Q: The target is a cyclase family protein from Methanobrevibacter: MKFIDLTHKLENNIKPYPGDPDLNIEYIDSLNNNGECNLSKLTSSNHTGTHIDSPYHYFNNLDKIPDLELENLIGPCNILDASPVKRNDDINVNDIKNIPESLEKIVVLKTLWAKNFNSDKYFLNNPSLSIEFAKLLVENDVSLIATDMSSPDFYGETKIHKYLLKNNVLIIENLCNLDLLKKDKYYGYFIPLKINSEASLIRAFVRDI

The starting design is a 76-residue minibinder: MLTERDLRIARSYARVLAYIAERGGDEELLGRISPESLEVLREALERGSLEGISPEAFEKAMREADEVARRYDAEE

The two are predicted to dock like this:
């Protein structure tokens, strides 16, 4: 069985969303410095790197990460190919090369925007889902959309986030390696920490069905 | 007639230019946008409206803002 890892490596030079705190891994004990072990402290935004948003991100009375149903985070997923995408433009249903007649509960939106991950433009010029595309996801009972963009919204905008989360569509941002996904379906694993907050770092990966 | 999609795109570019202005203080780069186009972007971001903006003025603003963004990328 072979897995394809869709997760960015977390390391001190990873770029956060502009204005968010930097990630820091600090070794407070180190074998190289005559310590008894290697022990580190992680300080990070919950939204840096490959992560999942819960509805609590925008709605105080809705689910936090520990409340999420695992059955909605693991299973068959459609790979919807919208690549190539245009900077500062939205992605419509008509931009999808391979839209199926019925959608799985988990949708991976492949844009290949992740090629820009090491630059300011990855965040600033991020494309957005159109309102119509977001509505289609809700209307087809999608429970999770995962993408290799920095956001389903334009930089600094929140409308798509709020619409999706209000309607119980979870959002995963900052996937990578979607160019390795050659098939229209995979079995996906999108595994959060059981952290009592609005968002979680995750390990995202897929296997052949 | 300009749409909600047009407003969202204009706001996206306005935020890019605001970021560039904050980080670079680059008057030469931002000086490449006409006053008319800056007003379109300002209305989109600050008022959340393109009311009274012609399609031609909108298209010009988008072209000029995109050019600034591309030049910023090239200099990064």
């Amino acid at each position: 069985m072979k897995f394809i890892d869709l997760t960015h490596k977390l390391e001190n030079n990873i770029k956060p969303y502009p204005g968010d705190p930097d990630l820091n891994i600090e070794y407070i004990d180190s074998l190289n410095n005559n310590g008894e072990c290697n022990l580190s402290k992680l300080t990070s935004s919950n939204h840096t790197g490959t992560h999942i948003d819960s509805p609590y991100h925008y709605f105080n009375n809705l689910d936090k990460i520990p409340d999420l149903e695992l059955e909605n985070l693991i299973g068959p997923c459609n790979i919807l190919d919208a690549s190539p995408v245009k900077r500062n433009d939205d992605i419509n249903v008509n931009d999808i090369k391979n839209i199926p007649e019925s959608l799985e509960k988990i949708v991976v939106l492949k844009t290949l925007w992740a090629k820009n991950f090491n630059s300011d433009k990855y965040f600033l010029n991020n494309p957005s889902l159109s309102i119509e595309f977001a509505k289609l996801l809700v209307e087809n009972d999608v429970s999770l959309i995962a993408t290799d963009m920095s956001s389903p919204d334009f930089y600094g905008e929140t409308k798509i986030h709020k619409y999706l989360l209000k309607n119980n569509v979870l959002i995963i941002e900052n996937l990578c390696n979607l160019d390795l996904l050659k098939k229209d379906k995979y079995y996906g694993y999108f595994i959060p920490l059981k952290i009592n907050s609005e968002a979680s770092l995750i390990r995202a990966f897929v296997r052949d069905i | 007639m300009l749409t909600e999609r047009d407003l969202r795109i204009a706001r996206s570019y306005a935020r890019v230019l605001a970021y560039i202005a904050e980080r670079g203080g680059d008057e030469e780069l931002l000086g490449r946008i006409s006053p008319e186009s800056l007003e379109v972007l300002r209305e989109a971001l600050e008022r959340g409206s393109l009311e009274g903006i012609s399609p031609e003025a909108f298209e010009k603003a988008m072209r000029e803002a995109d050019e600034v963004a591309r030049r910023y990328d090239a200099e990064e």

Where do they meet?

A: Binder helix 1 lies across target loop residues N88 to D90 and F154 to E157, and reaches L124. Helix 4 faces the target's R87, D120 and K121. Numbers above 76 always denote target residues; lower ones are the binder's unless stated. All structures and binding outcomes here are computed estimates, not measurements.

Q: Binder R8 forms a salt bridge with D90, hydrogen-bonds to S128 and the L129 backbone, and rests on F154. Should R8T be avoided?

A: Yes, predicted binding drops, and the mutant has no reliable placement. Threonine is probably too short, and lacks the charge, to replace those interactions.

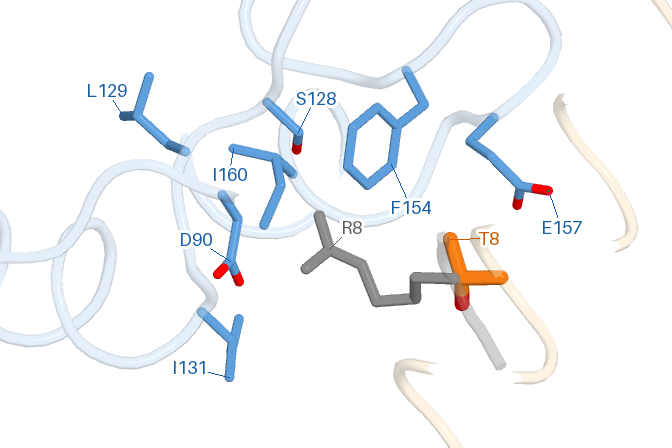
R8T near target D90, S128 and F154, with the old side chain gray, the new orange and target residues blue. These views use one predicted model apiece and draw its polar contacts as dashes; the text counts only contacts that most of the models share.

Q: I9 leans on F154. Would I9R be preferred over the reference, our best design so far?

A: Yes, it is predicted to bind better and becomes the reference. R9 forms a salt bridge with D89, which apparently outweighs losing the E4–K159 and R5–D90 bridges.

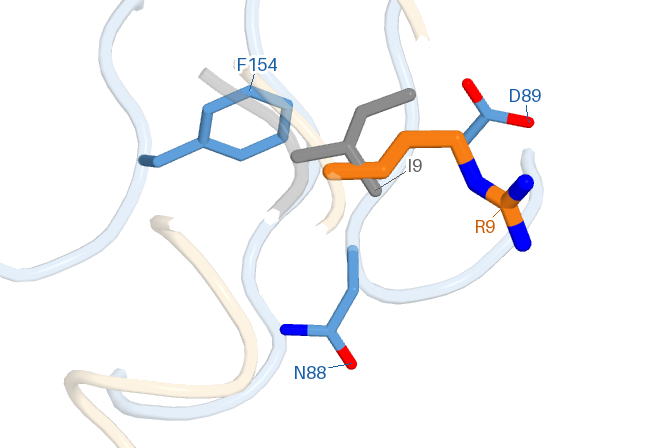
I9R near target N88, D89 and F154.

Q: R9 pairs with D89, S12 and Y13 touch N88, and Y19 meets L124 and Y155. Is R9I+S12H+Y13G+Y19R a downgrade?

A: Yes, a large predicted one, with no dependable pose. Crowding at position 12 or losing two aromatic rings could contribute, but no mutation is isolated.

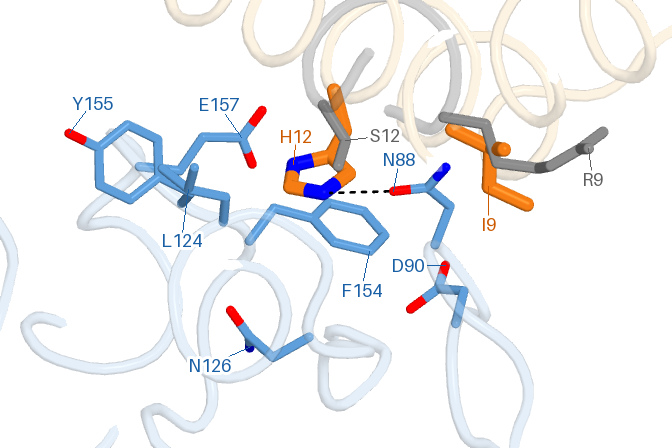
S12H and R9I near target N88, D90 and F154.

Q: R15 spans Y155 to E157, Y19 covers L124, and R70 and D73 contact R87. Would dropping R15T+Y19N+R70S+D73Q mean missing a better binder?

A: No, modelled binding falls sharply and the placement becomes uncertain. Removing salt bridges from both helices may be responsible.

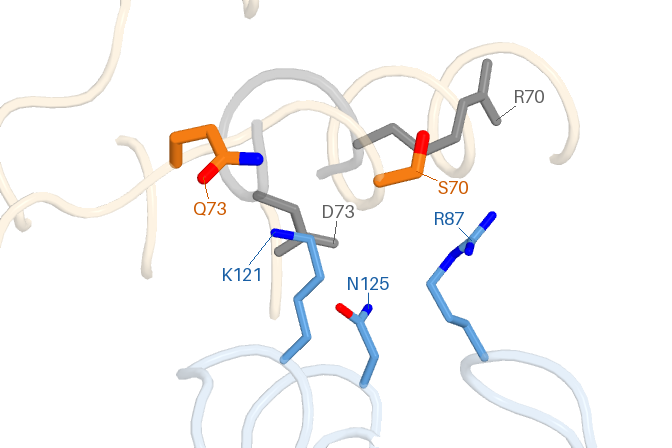
D73Q and R70S near target R87, K121 and N125.

Q: E4, early in helix 1, now only grazes I131. Should E4V be avoided?

A: Yes, expected binding declines. V4 makes no lasting contact, and distant D73 switches its salt bridge from R87 to K121. These contacts do not clearly explain the loss.

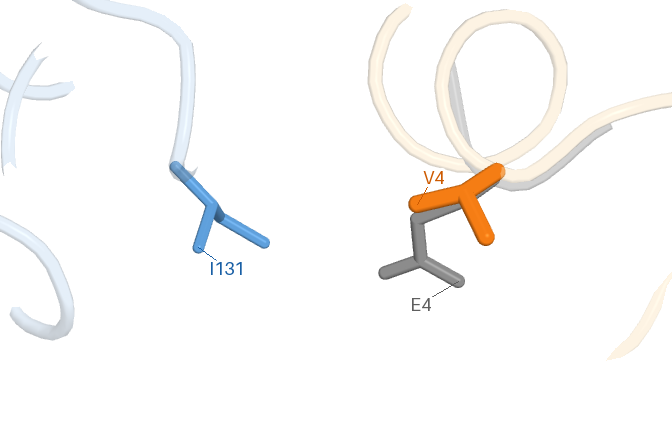
E4V near target I131.

Q: R8 and R9 pair with D90 and D89, Y13 touches N88, and terminal E76 sits against D120. Would R8K+R9A+Y13W+E76D be preferred?

A: No, the reference is predicted to bind far better. No convincing pose emerges, perhaps because alanine cannot pair with D89 and lysine cannot reproduce arginine's spread of hydrogen bonds.

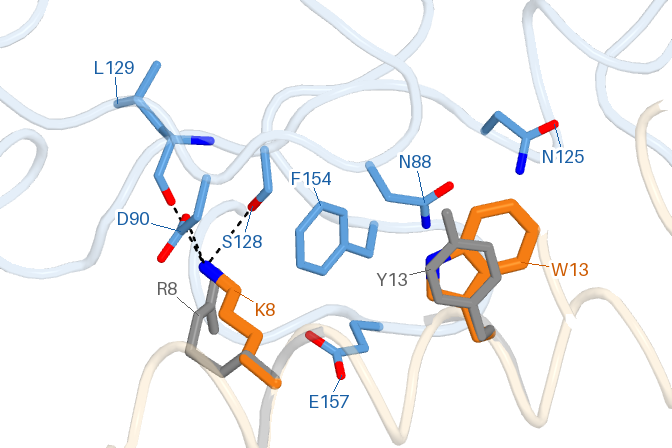
R8K and Y13W near target N88, D90 and S128.

Q: Y13 meets N88, R15 pairs with E157, and V16 and Y19 share L124. Is Y13R+R15E+V16L+Y19F a step down?

A: Yes, a steep one in the predictions, leaving the binding mode unresolved. Repulsion between E15 and E157 is one plausible cause among four changes.

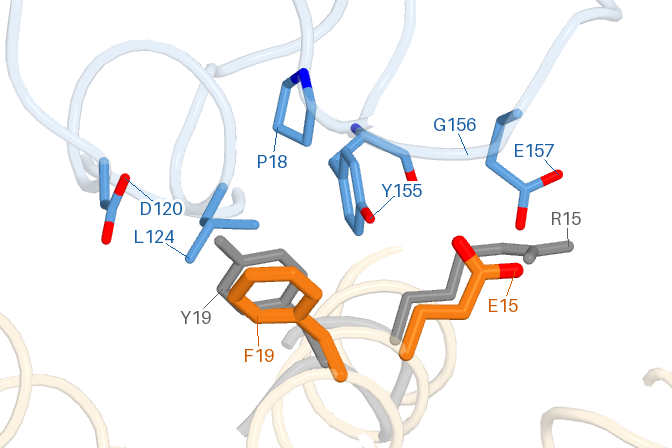
Y19F and R15E, laid onto the earlier pose, near target L124, Y155 and E157.

Q: R15 pairs with E157; on helix 4, D66 brushes R87, Y72 hydrogen-bonds to D120 and D73 pairs with R87. Would skipping R15M+D66N+Y72I+D73H cost me a better binder?

A: No, computed binding is far weaker. M15 touches G156, N66 hydrogen-bonds to R87, I72 meets K121 and L124, and H73 skims D120. These seem poor replacements for two salt bridges.

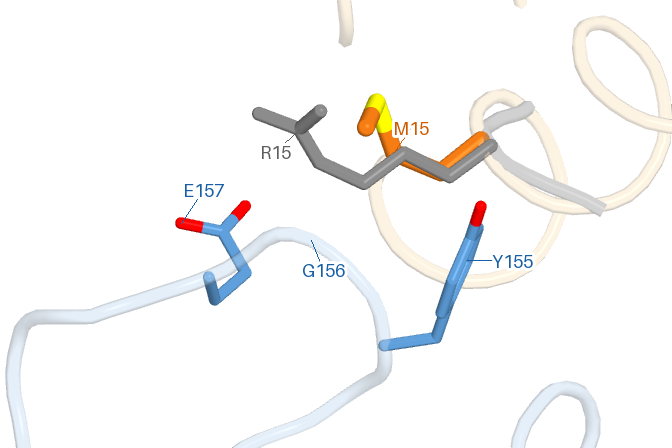
R15M near target Y155, G156 and E157.

Q: S12 hydrogen-bonds to N88, Y13 and Y19 lie against the target, and L45 on helix 3 makes no regular contact. Should S12N+Y13G+Y19R+L45R be avoided?

A: Yes, predicted binding plunges, with no trustworthy pose. Y13G and Y19R again accompany a large loss; glycine may loosen the helix, though neither appears alone.

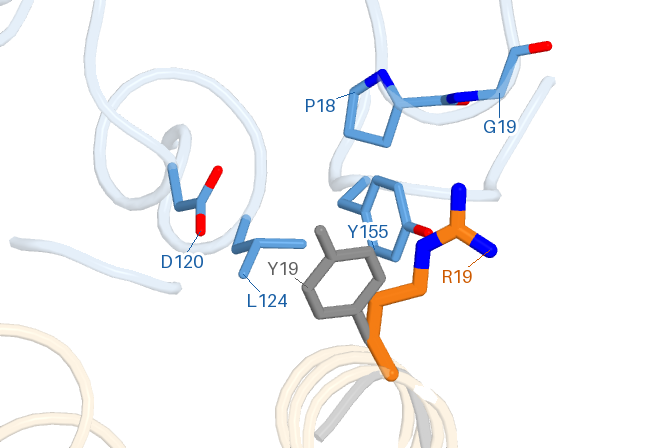
Y19R, laid onto the earlier pose, near target P18, L124 and Y155.

Q: R11 on helix 1 forms a salt bridge with E157. Would R11Y be preferable?

A: No, the reference is expected to bind much better. Y11 hardly reaches E157, so the lost charge pair probably matters in this setting, despite a new D66–R87 bridge.

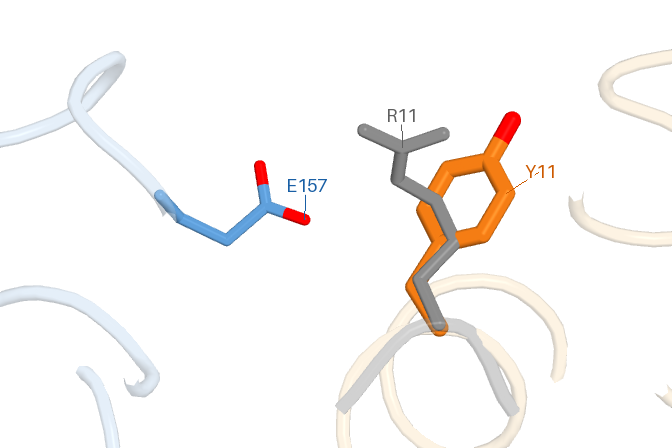
R11Y near target E157.

Q: R11 pairs with E157, A69 on helix 4 grazes N125, and R70 and E76 sit against like-charged R87 and D120. Is R11Y+A69M+R70E+E76Q a downgrade?

A: No, a predicted upgrade, and all four join I9R in the reference. M69 nestles among D120, K121, L124 and N125, while E70 bridges to R87 and K121. Y11 and Q76 make only glancing contact. R5 gains a bridge to D95, though R9 loses its D89 bridge and R8 its bonds to S128 and L129. Since R11Y alone does badly, the other three together appear to compensate, plausibly through fuller packing and better charge matching.

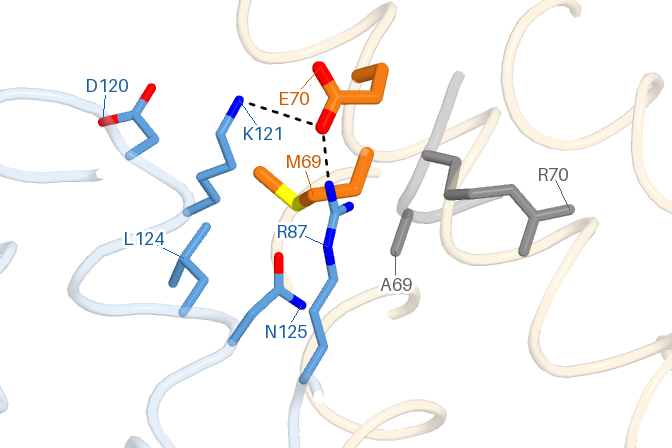
A69M and R70E near target R87, D120, K121, L124 and N125.

Q: R9 now lies along K86 to D89, Y11 skims E157, Y13 touches R87, N88 and N125, and E70 holds two bridges. If I drop R9W+Y11R+Y13K+E70D, do I miss an improvement?

A: No, modelled binding is much poorer. W9 and D70 keep similar contacts, R11 fails to regain E157, and K13 hydrogen-bonds to N88 and the R87 backbone. Losing the Y13 ring may matter, but the contacts leave so large a drop unexplained.

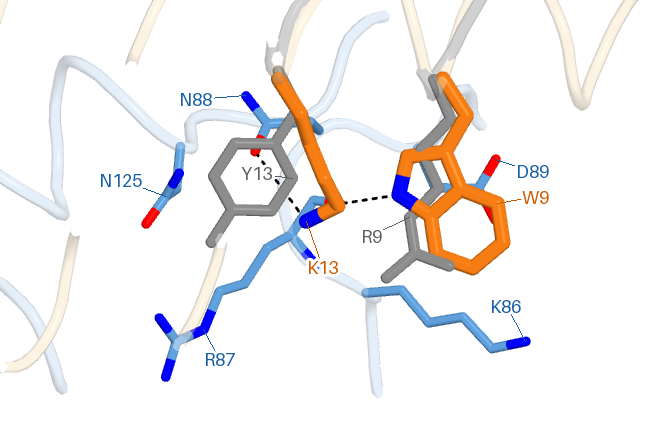
R9W and Y13K near target K86, R87, N88 and D89.

Q: A18 on helix 1 has no consistent target contact. Should A18R be avoided?

A: Not necessarily; it is predicted to be neutral, and the reference stays. R18 finds no partner either, which likely explains this.

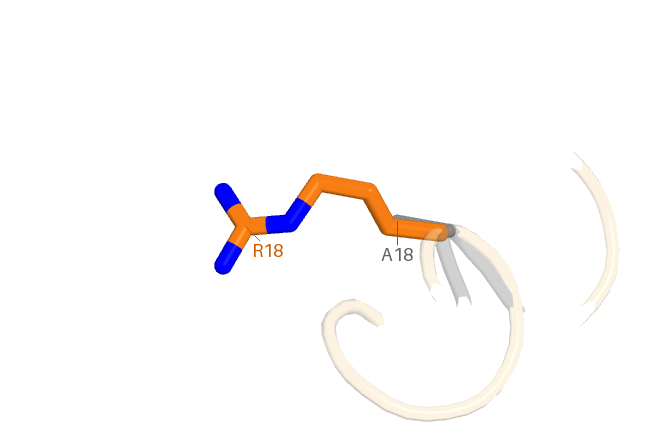
A18R, with no target residue close enough to draw.

Q: L30 on helix 2 is also off the interface. Would L30F be preferred?

A: No, the predictions favor the reference. F30 stays clear of the target, yet R5 loses its D95 bridge and R8 gains contacts with S128 and E157. The bulkier ring might act indirectly through the binder's own packing.

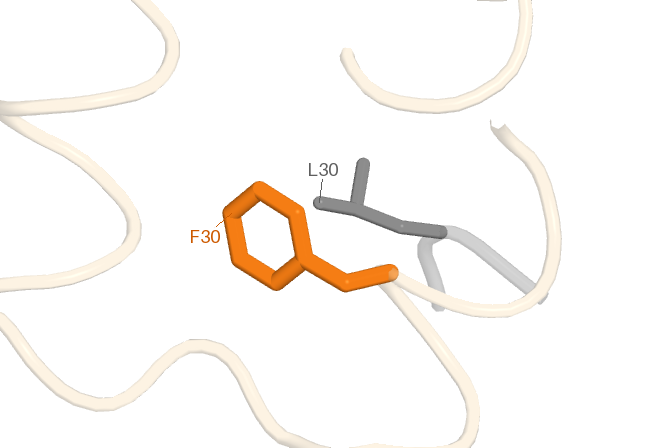
L30F, with no target residue within drawing range.

Q: V40 on helix 3 makes no sustained target contact. Is V40I a downgrade?

A: No, essentially a lateral move in predicted binding, so it is not kept. I40 also stays off the target, and the extra carbon seems tolerated.

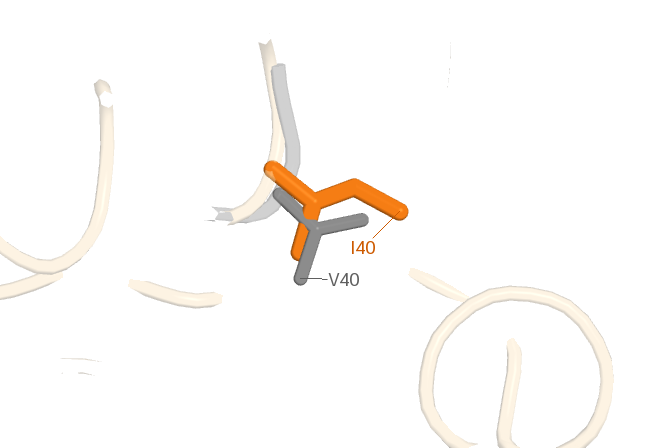
V40I, with no target residue near enough to show.

Q: R8 engages D90 and F154, S12 and Y13 meet N88, and V16 rests on L124. Would leaving out R8Y+S12G+Y13M+V16H forfeit a better binder?

A: No, expected binding falls greatly and the binder shifts. Y8 lies on F154, G156 and E157, M13 touches R87, and H16 and the G12 backbone hydrogen-bond to N125. Losing the D90 and N88 anchors probably lets the helix slide.

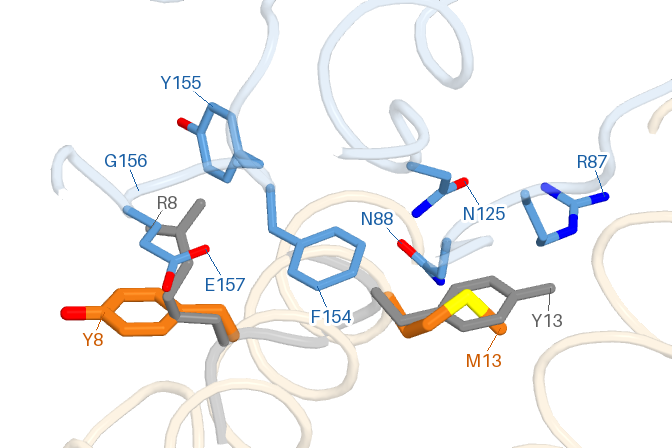
R8Y and Y13M, with the old binder laid onto the new pose, near target R87, N88 and F154.

Q: Which design comes out best overall?

A: The one carrying I9R+R11Y+A69M+R70E+E76Q, predicted to bind far better than the start, with a confidently modelled interface: MLTERDLRRAYSYARVLAYIAERGGDEELLGRISPESLEVLREALERGSLEGISPEAFEKAMREADEVMERYDAEQ

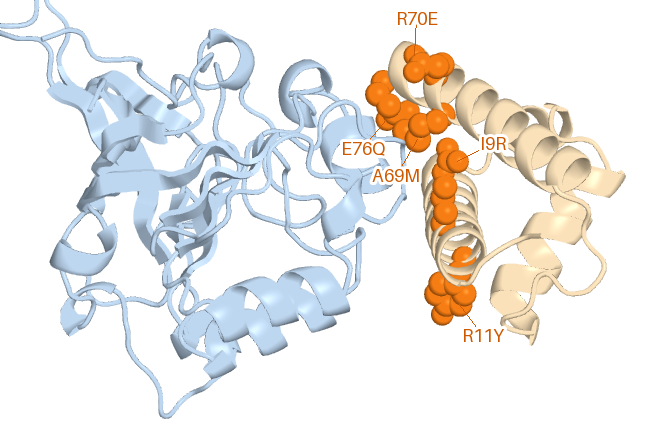
The final complex, with the target pale blue, the binder pale orange and side chains differing from the start as orange spheres.

Q: What does this target want from a binder?

A: The predictions favor arginines at binder positions 5, 8 and 9, along the target loop carrying D89 and D90, and at 15, facing E157. Beside them, they favor a small hydrogen-bonding residue at 12 for N88, tyrosines at 13 and 19, and a compact hydrophobic residue at 16 against L124. On helix 4, they favor a long hydrophobic side chain at 69 and acids at 66, 70 and 73 facing R87 and K121, followed by a neutral residue at 76 near D120.

Of these positions, only 8 and 9 are isolated by single mutations; the rest depend on combined mutants or modelled contacts. The predictions discourage shortening R8, removing the positive charge at 15, stripping the interface tyrosines, making R11Y by itself, and assuming that peripheral positions such as 4 and 30 are free to change.